# Side chains at a nanobody interface with a Natrinema protein

The target was the halobacterial output domain-containing protein from Natrinema, possibly a single domain of it.

Target sequence: MTGNDSSSTTNSRDDDSAGGFYTVHCDWNSTDSPSSAVVRAVADVTGRDVTAIQPLYEAIDPDALDRFLTHGKASARPRMLSFRFEHCDVTVDAEGRIDIKRLE

Starting nanobody, numbered sequentially along the chain: QVQLQESGGGLVQAGDSLRLSCAASGRTDDIYMMGWFRQAPGKEREFVAASTLQNYYADSVKGRFTISRNNAKNTVYLQMNSLKPEDTAVYYCVAGPFVIVRDEYPDEDFDYWGQGTQVTVSS

This is the structural model for those sequences.
Amino acid sequence: MTGNDSSSTTNSRDDDSAGGFYTVHCDWNSTDSPSSAVVRAVADVTGRDVTAIQPLYEAIDPDALDRFLTHGKASARPRMLSFRFEHCDVTVDAEGRIDIKRLE
Amino acid sequence: QVQLQESGGGLVQAGDSLRLSCAASGRTDDIYMMGWFRQAPGKEREFVAASTLQNYYADSVKGRFTISRNNAKNTVYLQMNSLKPEDTAVYYCVAGPFVIVRDEYPDEDFDYWGQGTQVTVSS
């Protein structure tokens, strides 16, 4: 038993067996920024050291990502953002959810 | 609930420049990305450019076209330089409620579409 849904870290035990799709839940108010959480989640999902992951800024501006998810206005729709990073489709929302789909 | 109105199309010569504008009205608080598609006669619609957290361009227009955005006016612009006859198309303004940051944008990524403006580039 290695993880739970309240963890900010991806755990590969649950439904990650669903063909390379992973979900992590984070609290944007308590710990690291969305950009940091994305990098750690992708590293965990791909089995790579964080230092071996391409710099996030090559895929998306980390400061803009963080501002969009943590400082946006209230709206009828949850703020959500999707981008490609390290051969994954990554979707992140203002409620703390990170979805990662491995493309290979 | 969101309306997109393009302007600035017309007939120009190869090598000329043209600037398209698109103004959004209605419930614009839910627009987080805007962009442009085009469709030449007898061809499929193709992505041209998108303005999200950063700007993205189709390979065929990189270095010649520049997208920009005025969020206070809910307006997106497409500056088209060094126009070629192959740029002849109806240009559609598009907008969507989610931020998508990548170098490919299928038309399914955009909820709102304008009626289109004709750009014709003659030799």

All structures and outcomes described here were predicted by computation, and none was measured in an experiment.

## The CDR3 loop

The first variant combined p.Phe98Met and p.Val99Ile in the binder's CDR3. The old residues had no assignable contacts, because the starting design could not be placed reliably on the target. The variant ranked better and became the parent sequence, the base for further substitutions. Binder Met98 lay against target Met80, while binder Ile99 met target Phe68 and Leu81 and formed backbone hydrogen bonds with target Met80 and Ser82. The pair probably fitted this hydrophobic surface better, though neither substitution could be credited alone.

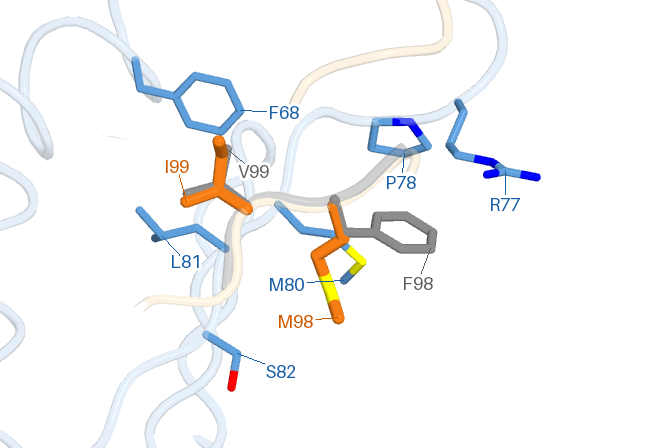
Binder p.Phe98Met and p.Val99Ile near target Phe68, Met80, Leu81 and Ser82, with old side chains gray, new ones orange and target residues blue. The close-ups each come from a single predicted structure, whose polar contacts are dashed; some don't hold up in repeat predictions, and the text doesn't count them.

## The CDR1 loop and its neighbours

In CDR1, p.Ile31Thr replaced an isoleucine that had no consistent partner on the target. This variant scored far above the parent sequence and took its place. Binder Thr31 hydrogen-bonded to target Arg77 and rested against target Arg79. Its neighbours shifted too: Asp29 gained a hydrogen bond to target Ser75, Asp30 formed a salt bridge with target Arg79, and Tyr32 moved from target Phe68 and Arg79 onto Arg77. Binder Ile99 lost its backbone bond to target Met80. A small hydroxyl-bearing side chain apparently let CDR1 settle against this polar target loop.

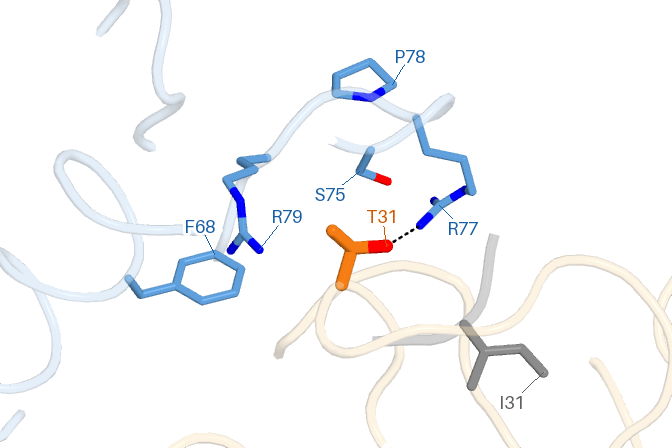
Binder p.Ile31Thr near target Ser75, Arg77 and Arg79, with the old binder overlaid on the new pose.

Next, p.Tyr32Asn and p.Met98Arg removed a ring lying on target Arg77 and a methionine touching target Met80 and Ser82. The modelled interaction got much weaker. Binder Asn32 met target Phe68, and binder Arg98 still reached target Met80, but the binder lost the Asp30 salt bridge and Thr31's contacts with the target arginines. Disruption of CDR1 was a likely cause, although the added positive charge may also have contributed.

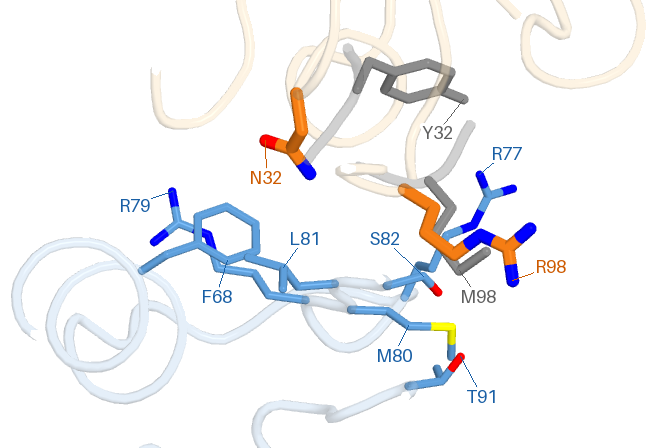
Binder p.Tyr32Asn and p.Met98Arg near target Phe68, Arg77, Arg79 and Met80.

The pair p.Asp29Gln and p.Tyr32Gln changed the residues that hydrogen-bonded to target Ser75 and leaned on target Arg77, respectively. It ranked far worse than the parent sequence. Binder Gln29 found no lasting partner, and Gln32 only grazed target Phe68. Binder Asp30 switched its salt bridge from target Arg79 to Arg77, and Thr31 lost its hold on those arginines. A substitute salt bridge seemed insufficient to replace the original network.

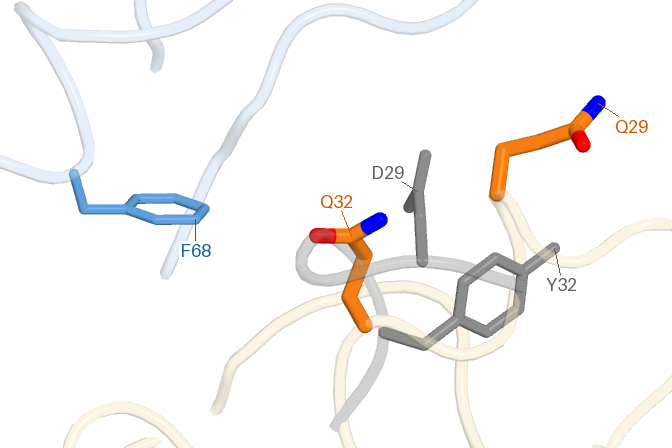
Binder p.Asp29Gln and p.Tyr32Gln with target Phe68, the old binder superimposed on the new pose.

With p.Thr31Leu and p.Ile99Val, the substitutions fell on a threonine engaging target Arg77 and Arg79 and an isoleucine against target Phe68 and Leu81. The combination was predicted to be strongly deleterious. Binder Val99 kept those hydrophobic partners, whereas Leu31 had no stable contact. Binder Asp29 and Asp30 lost their polar bonds, and Tyr32 returned to target Phe68 and Arg79. This resembled a reversal of p.Ile31Thr, pointing to position 31 without isolating it.

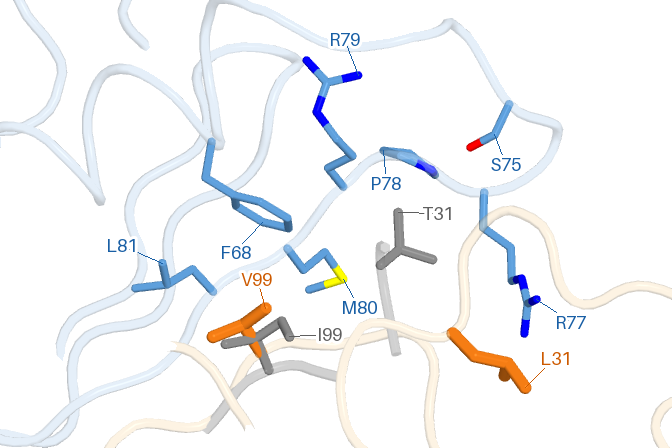
Binder p.Thr31Leu and p.Ile99Val near target Phe68, Arg77, Arg79 and Leu81.

On its own, p.Asp29Asn exchanged the carboxylate bonded to target Ser75 for a neutral amide of similar size. The variant scored far below the parent sequence. Binder Asn29 merely brushed target Ser75 and Arg77, and the binder's Asp30 salt bridge and Thr31 hydrogen bond disappeared. Since the shape hardly changed, the carboxylate itself probably mattered, as a good hydrogen-bond acceptor and a negative charge near a basic loop.

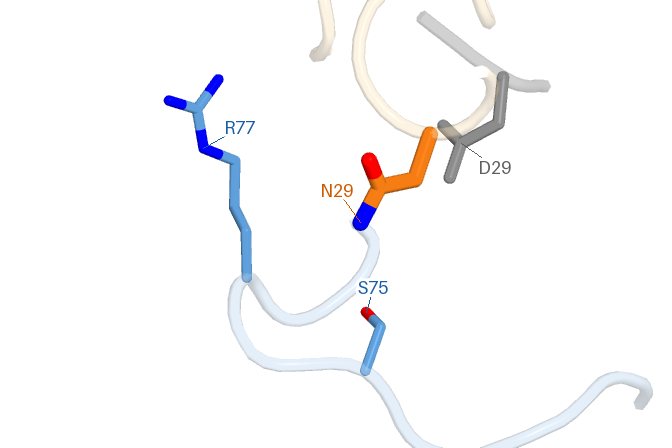
Binder p.Asp29Asn beside target Ser75 and Arg77.

At the same position, p.Asp29Leu put a hydrocarbon side chain in place of the partner of target Ser75. This was expected to hurt greatly. Binder Leu29 made no persistent contact, and the effects spread: binder Leu53 left target Leu81, Pro97 lost its backbone hydrogen bond to target Arg77, and Met98 moved from target Met80 to Phe68. Leucine's side chain cannot hydrogen-bond, and fresh CDR3 contacts apparently did not compensate for the missing polar anchor.

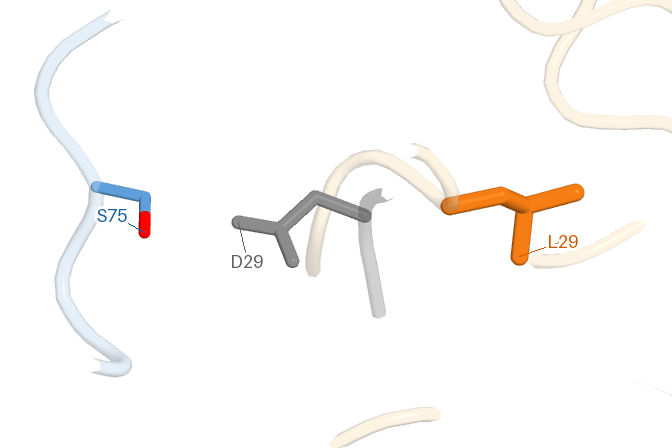
Binder p.Asp29Leu with target Ser75.

## The patch around target Ile60 and Asp61

Another variant joined p.Gln54Lys in CDR2 with p.Val101Leu in CDR3. The glutamine had lightly touched target Asp61, while the valine had contacted target Ile60 and paired its backbone with target Ser82. The result ranked worse. Binder Leu101 kept these contacts and added target Phe83, but Lys54 formed no salt bridge, and binder Leu53 came away from target Ile60 and Leu81. The larger leucine may have displaced Leu53, or the lysine may have disturbed CDR2.

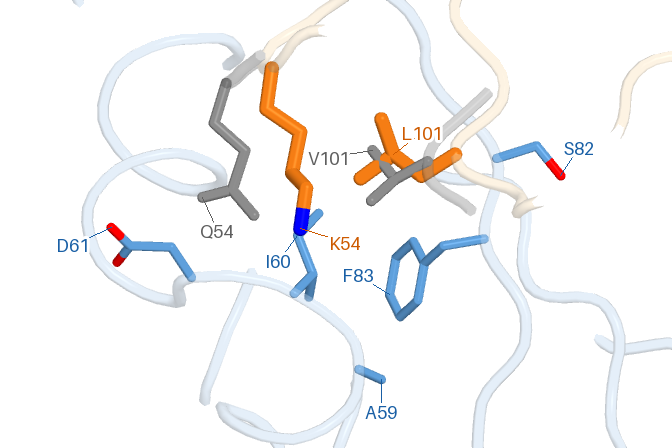
Binder p.Gln54Lys and p.Val101Leu near target Ile60, Asp61, Ser82 and Phe83.

## The target loop from Ser75 to Arg79

The substitution p.Thr31Val swapped a hydroxyl for a methyl group on the residue contacting target Arg77 and Arg79. The modelled interaction became far weaker. Binder Val31 held no regular contact, Asp29 and Asp30 lost their bonds to target Ser75 and Arg79, and binder Tyr32 left target Arg77. Because valine and threonine have nearly the same shape, this was the clearest evidence that the hydroxyl, rather than small size alone, organized CDR1.

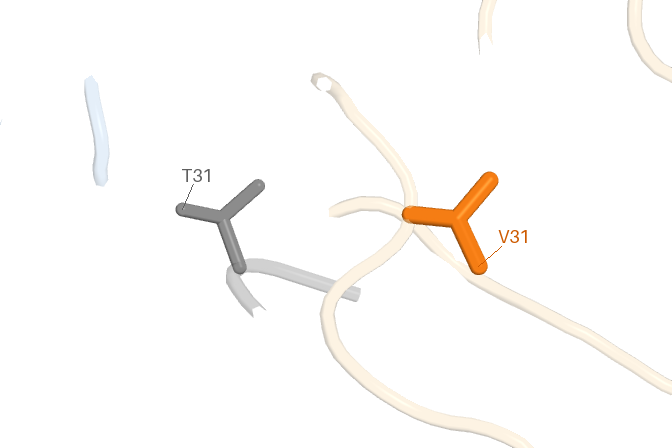
Binder p.Thr31Val, with the old binder overlaid on the new pose and no target residue near enough to draw.

In p.Tyr32Asp, an acid replaced the ring resting on target Arg77. It was predicted to be deleterious. Binder Asp32 sat against target Phe68 instead of pairing with an arginine. Binder Asp30 switched to target Arg77, Asp29 and Thr31 lost their hydrogen bonds, and binder Arg27 approached the like charge of target Arg77. Negative charge thus seemed useful only where the geometry suited it.

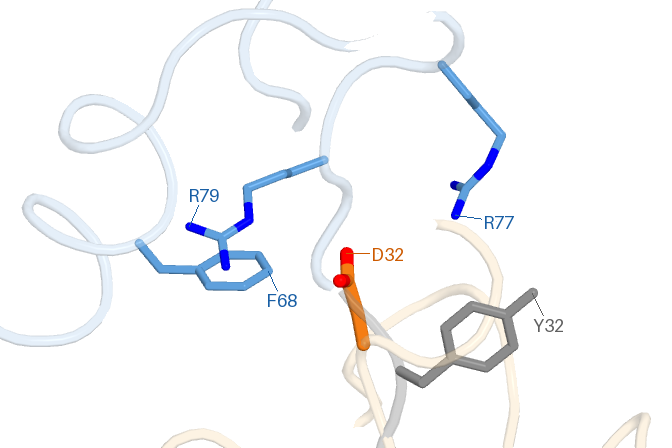
Binder p.Tyr32Asp near target Phe68, Arg77 and Arg79.

Aromatic rings were introduced by p.Arg27Phe and p.Thr31Tyr. The arginine had skimmed target Ala76 and Arg77, and the threonine had engaged target Arg77 and Arg79. Together they ranked far worse. Binder Phe27 lacked a steady partner, Tyr31 lay on target Phe68, and binder Tyr32 lost target Arg77. Tyrosine's hydroxyl probably sat too far from the backbone to stand in for threonine's, although position 27 may have shared the blame.

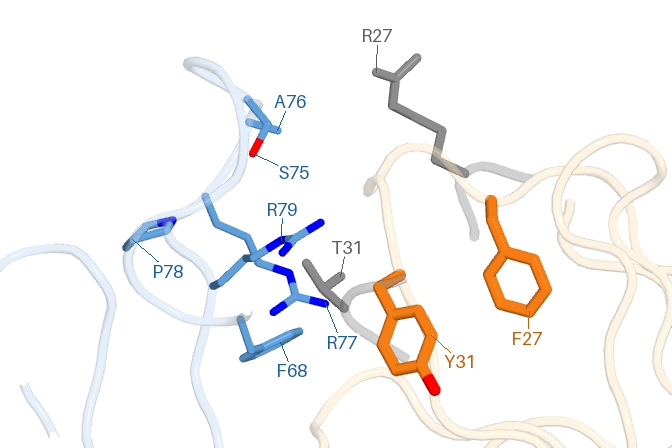
Binder p.Arg27Phe and p.Thr31Tyr near target Phe68, Ala76, Arg77 and Arg79.

The combination of p.Tyr32His and p.Ile99Val altered the ring on target Arg77 and shortened the side chain against target Phe68 and Leu81. It scored below the parent sequence. Binder His32 stayed on target Arg77 and even hydrogen-bonded to it, and Val99 kept the isoleucine's partners, but binder Leu53 lost target Leu81. Looser hydrophobic packing may have outweighed the new bond, though the contacts explained this result only in part.

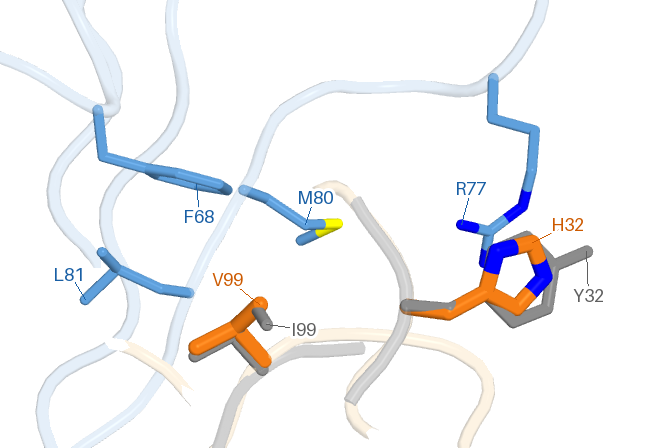
Binder p.Tyr32His and p.Ile99Val near target Phe68, Arg77 and Leu81.

With p.Asp29His, an imidazole took the place of the carboxylate bonded to target Ser75. The substitution was expected to hurt severely. No reliable arrangement of the complex emerged, so new contacts could not be read. Loss of the negative charge was a plausible cause, consistent with the other substitutions at this position.

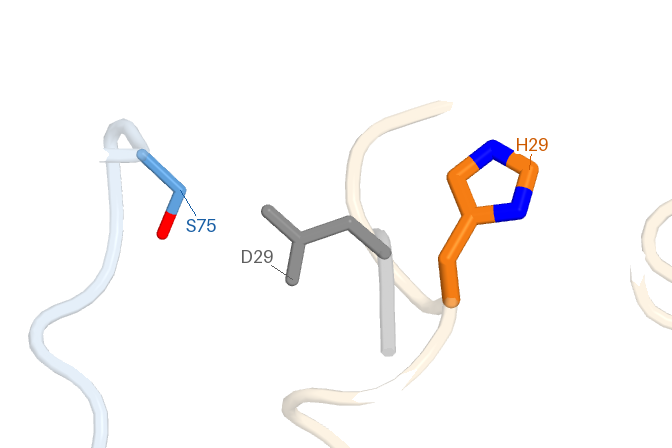
Binder p.Asp29His with target Ser75.

The binder's partners for target Ser75 and Arg77 were changed together in p.Asp29Pro and p.Tyr32Phe. This variant ranked far worse, and its placement on the target was uncertain. Proline removed the carboxylate and probably constrained the loop, so the result said little about whether phenylalanine alone could replace tyrosine.

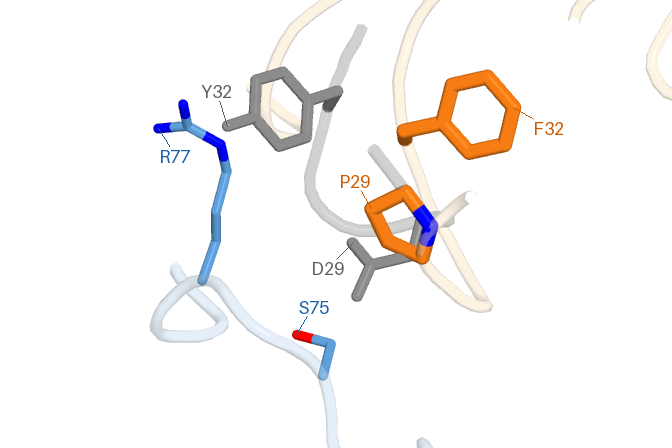
Binder p.Asp29Pro and p.Tyr32Phe with target Ser75 and Arg77.

Next came p.Tyr32Gln with p.Ile100Val, replacing the ring on target Arg77 and an isoleucine in marginal contact with target Ser82. The pair was predicted to be highly deleterious. Binder Val100 remained just as peripheral, Gln32 scarcely reached target Phe68 and Arg79, and binder Asp29, Asp30 and Thr31 lost their polar bonds to target Ser75, Arg79 and Arg77. The pattern suggested that a ring at position 32 braced the rest of CDR1.

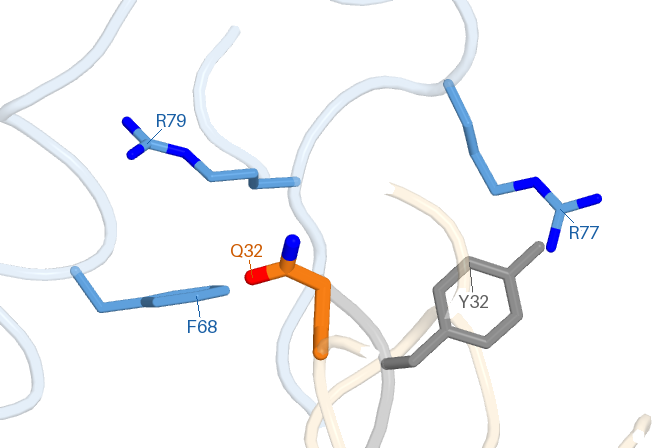
Binder p.Tyr32Gln near target Phe68, Arg77 and Arg79.

## The CDR2 and CDR3 surface

In the variant carrying p.Gln54Arg and p.Ile99Leu, the old glutamine had grazed target Asp61, and the isoleucine had met target Phe68 and Leu81 while bonding to the backbone of target Ser82. The modelled interaction weakened greatly. Binder Arg54 found no consistent partner. Binder Leu99 lost target Phe68 and the backbone bond, keeping only faint contact with target Leu81 and Ser82, and binder Leu53 and Pro97 also lost contacts. Isoleucine and valine branch at the beta carbon and favor an extended backbone, which may explain why they maintained strand pairing where leucine did not. The arginine's contribution remained unresolved.

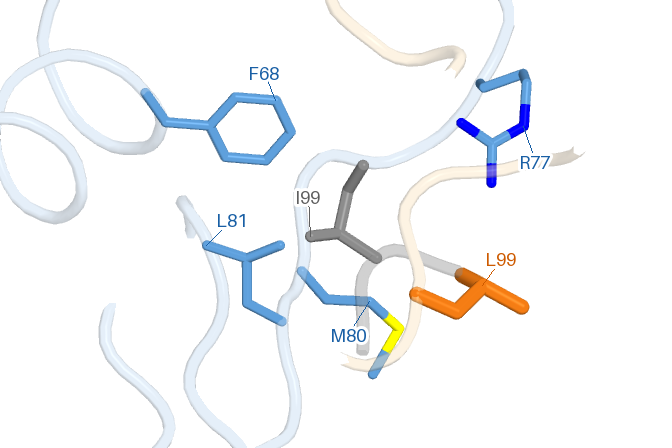
Binder p.Ile99Leu near target Phe68, Met80 and Leu81.

The substitutions p.Tyr56Asn and p.Pro97Asn replaced a CDR2 tyrosine without stable target contacts and a CDR3 proline whose backbone hydrogen-bonded to target Arg77. The variant scored above the parent sequence and was carried forward. Binder Asn56 likewise had no regular partner, Asn97 kept the backbone bond, and binder Gln54 gained a hydrogen bond to the backbone of target Asp61. A small loop adjustment may have allowed this, but the gain could not be assigned to either substitution.

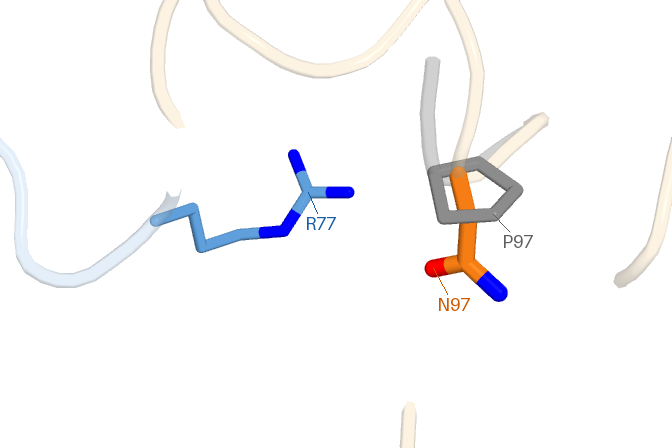
Binder p.Pro97Asn beside target Arg77.

## The whole interface

That variant was the best overall. It carried p.Ile31Thr, p.Tyr56Asn, p.Pro97Asn, p.Phe98Met and p.Val99Ile, ranked far better than the starting design, and had a confidently predicted interface.

Final sequence: QVQLQESGGGLVQAGDSLRLSCAASGRTDDTYMMGWFRQAPGKEREFVAASTLQNNYADSVKGRFTISRNNAKNTVYLQMNSLKPEDTAVYYCVAGNMIIVRDEYPDEDFDYWGQGTQVTVSS

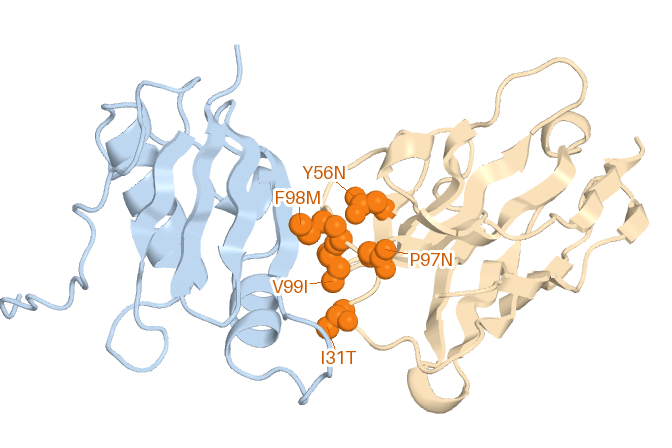
The final complex, with the target pale blue, the binder pale orange and side chains that differ from the start as orange spheres.

Against the target loop bearing Ser75, Arg77 and Arg79, the predictions favored a precise polar arrangement in the binder: aspartate at 29, threonine at 31 and an aromatic ring at 32, where tyrosine did best. Binder Asp30 supplied the salt bridge, although it was never varied.

Against target Ile60, Phe68, Met80 and Leu81, they favored hydrophobic binder side chains: Met98, and the beta-branched Ile99 and Val101, whose backbones paired with target Ser82. Binder Leu53, also never varied, covered target Ile60, Ala64, Leu65, Phe68 and Leu81. At the margins, the preferred binder kept Gln54 and had asparagines at 56 and 97, tested only together.

The predictions disfavored removing the carboxylate at binder position 29, placing hydrophobic or bulky residues at 31, and giving up the ring at 32. Positive charges at 54 or 98 and leucine at 99 or 101 also appeared in poorer variants, though always alongside another substitution. Even substitutions that preserved shape ranked poorly when they removed a polar group on which neighbouring contacts seemed to depend.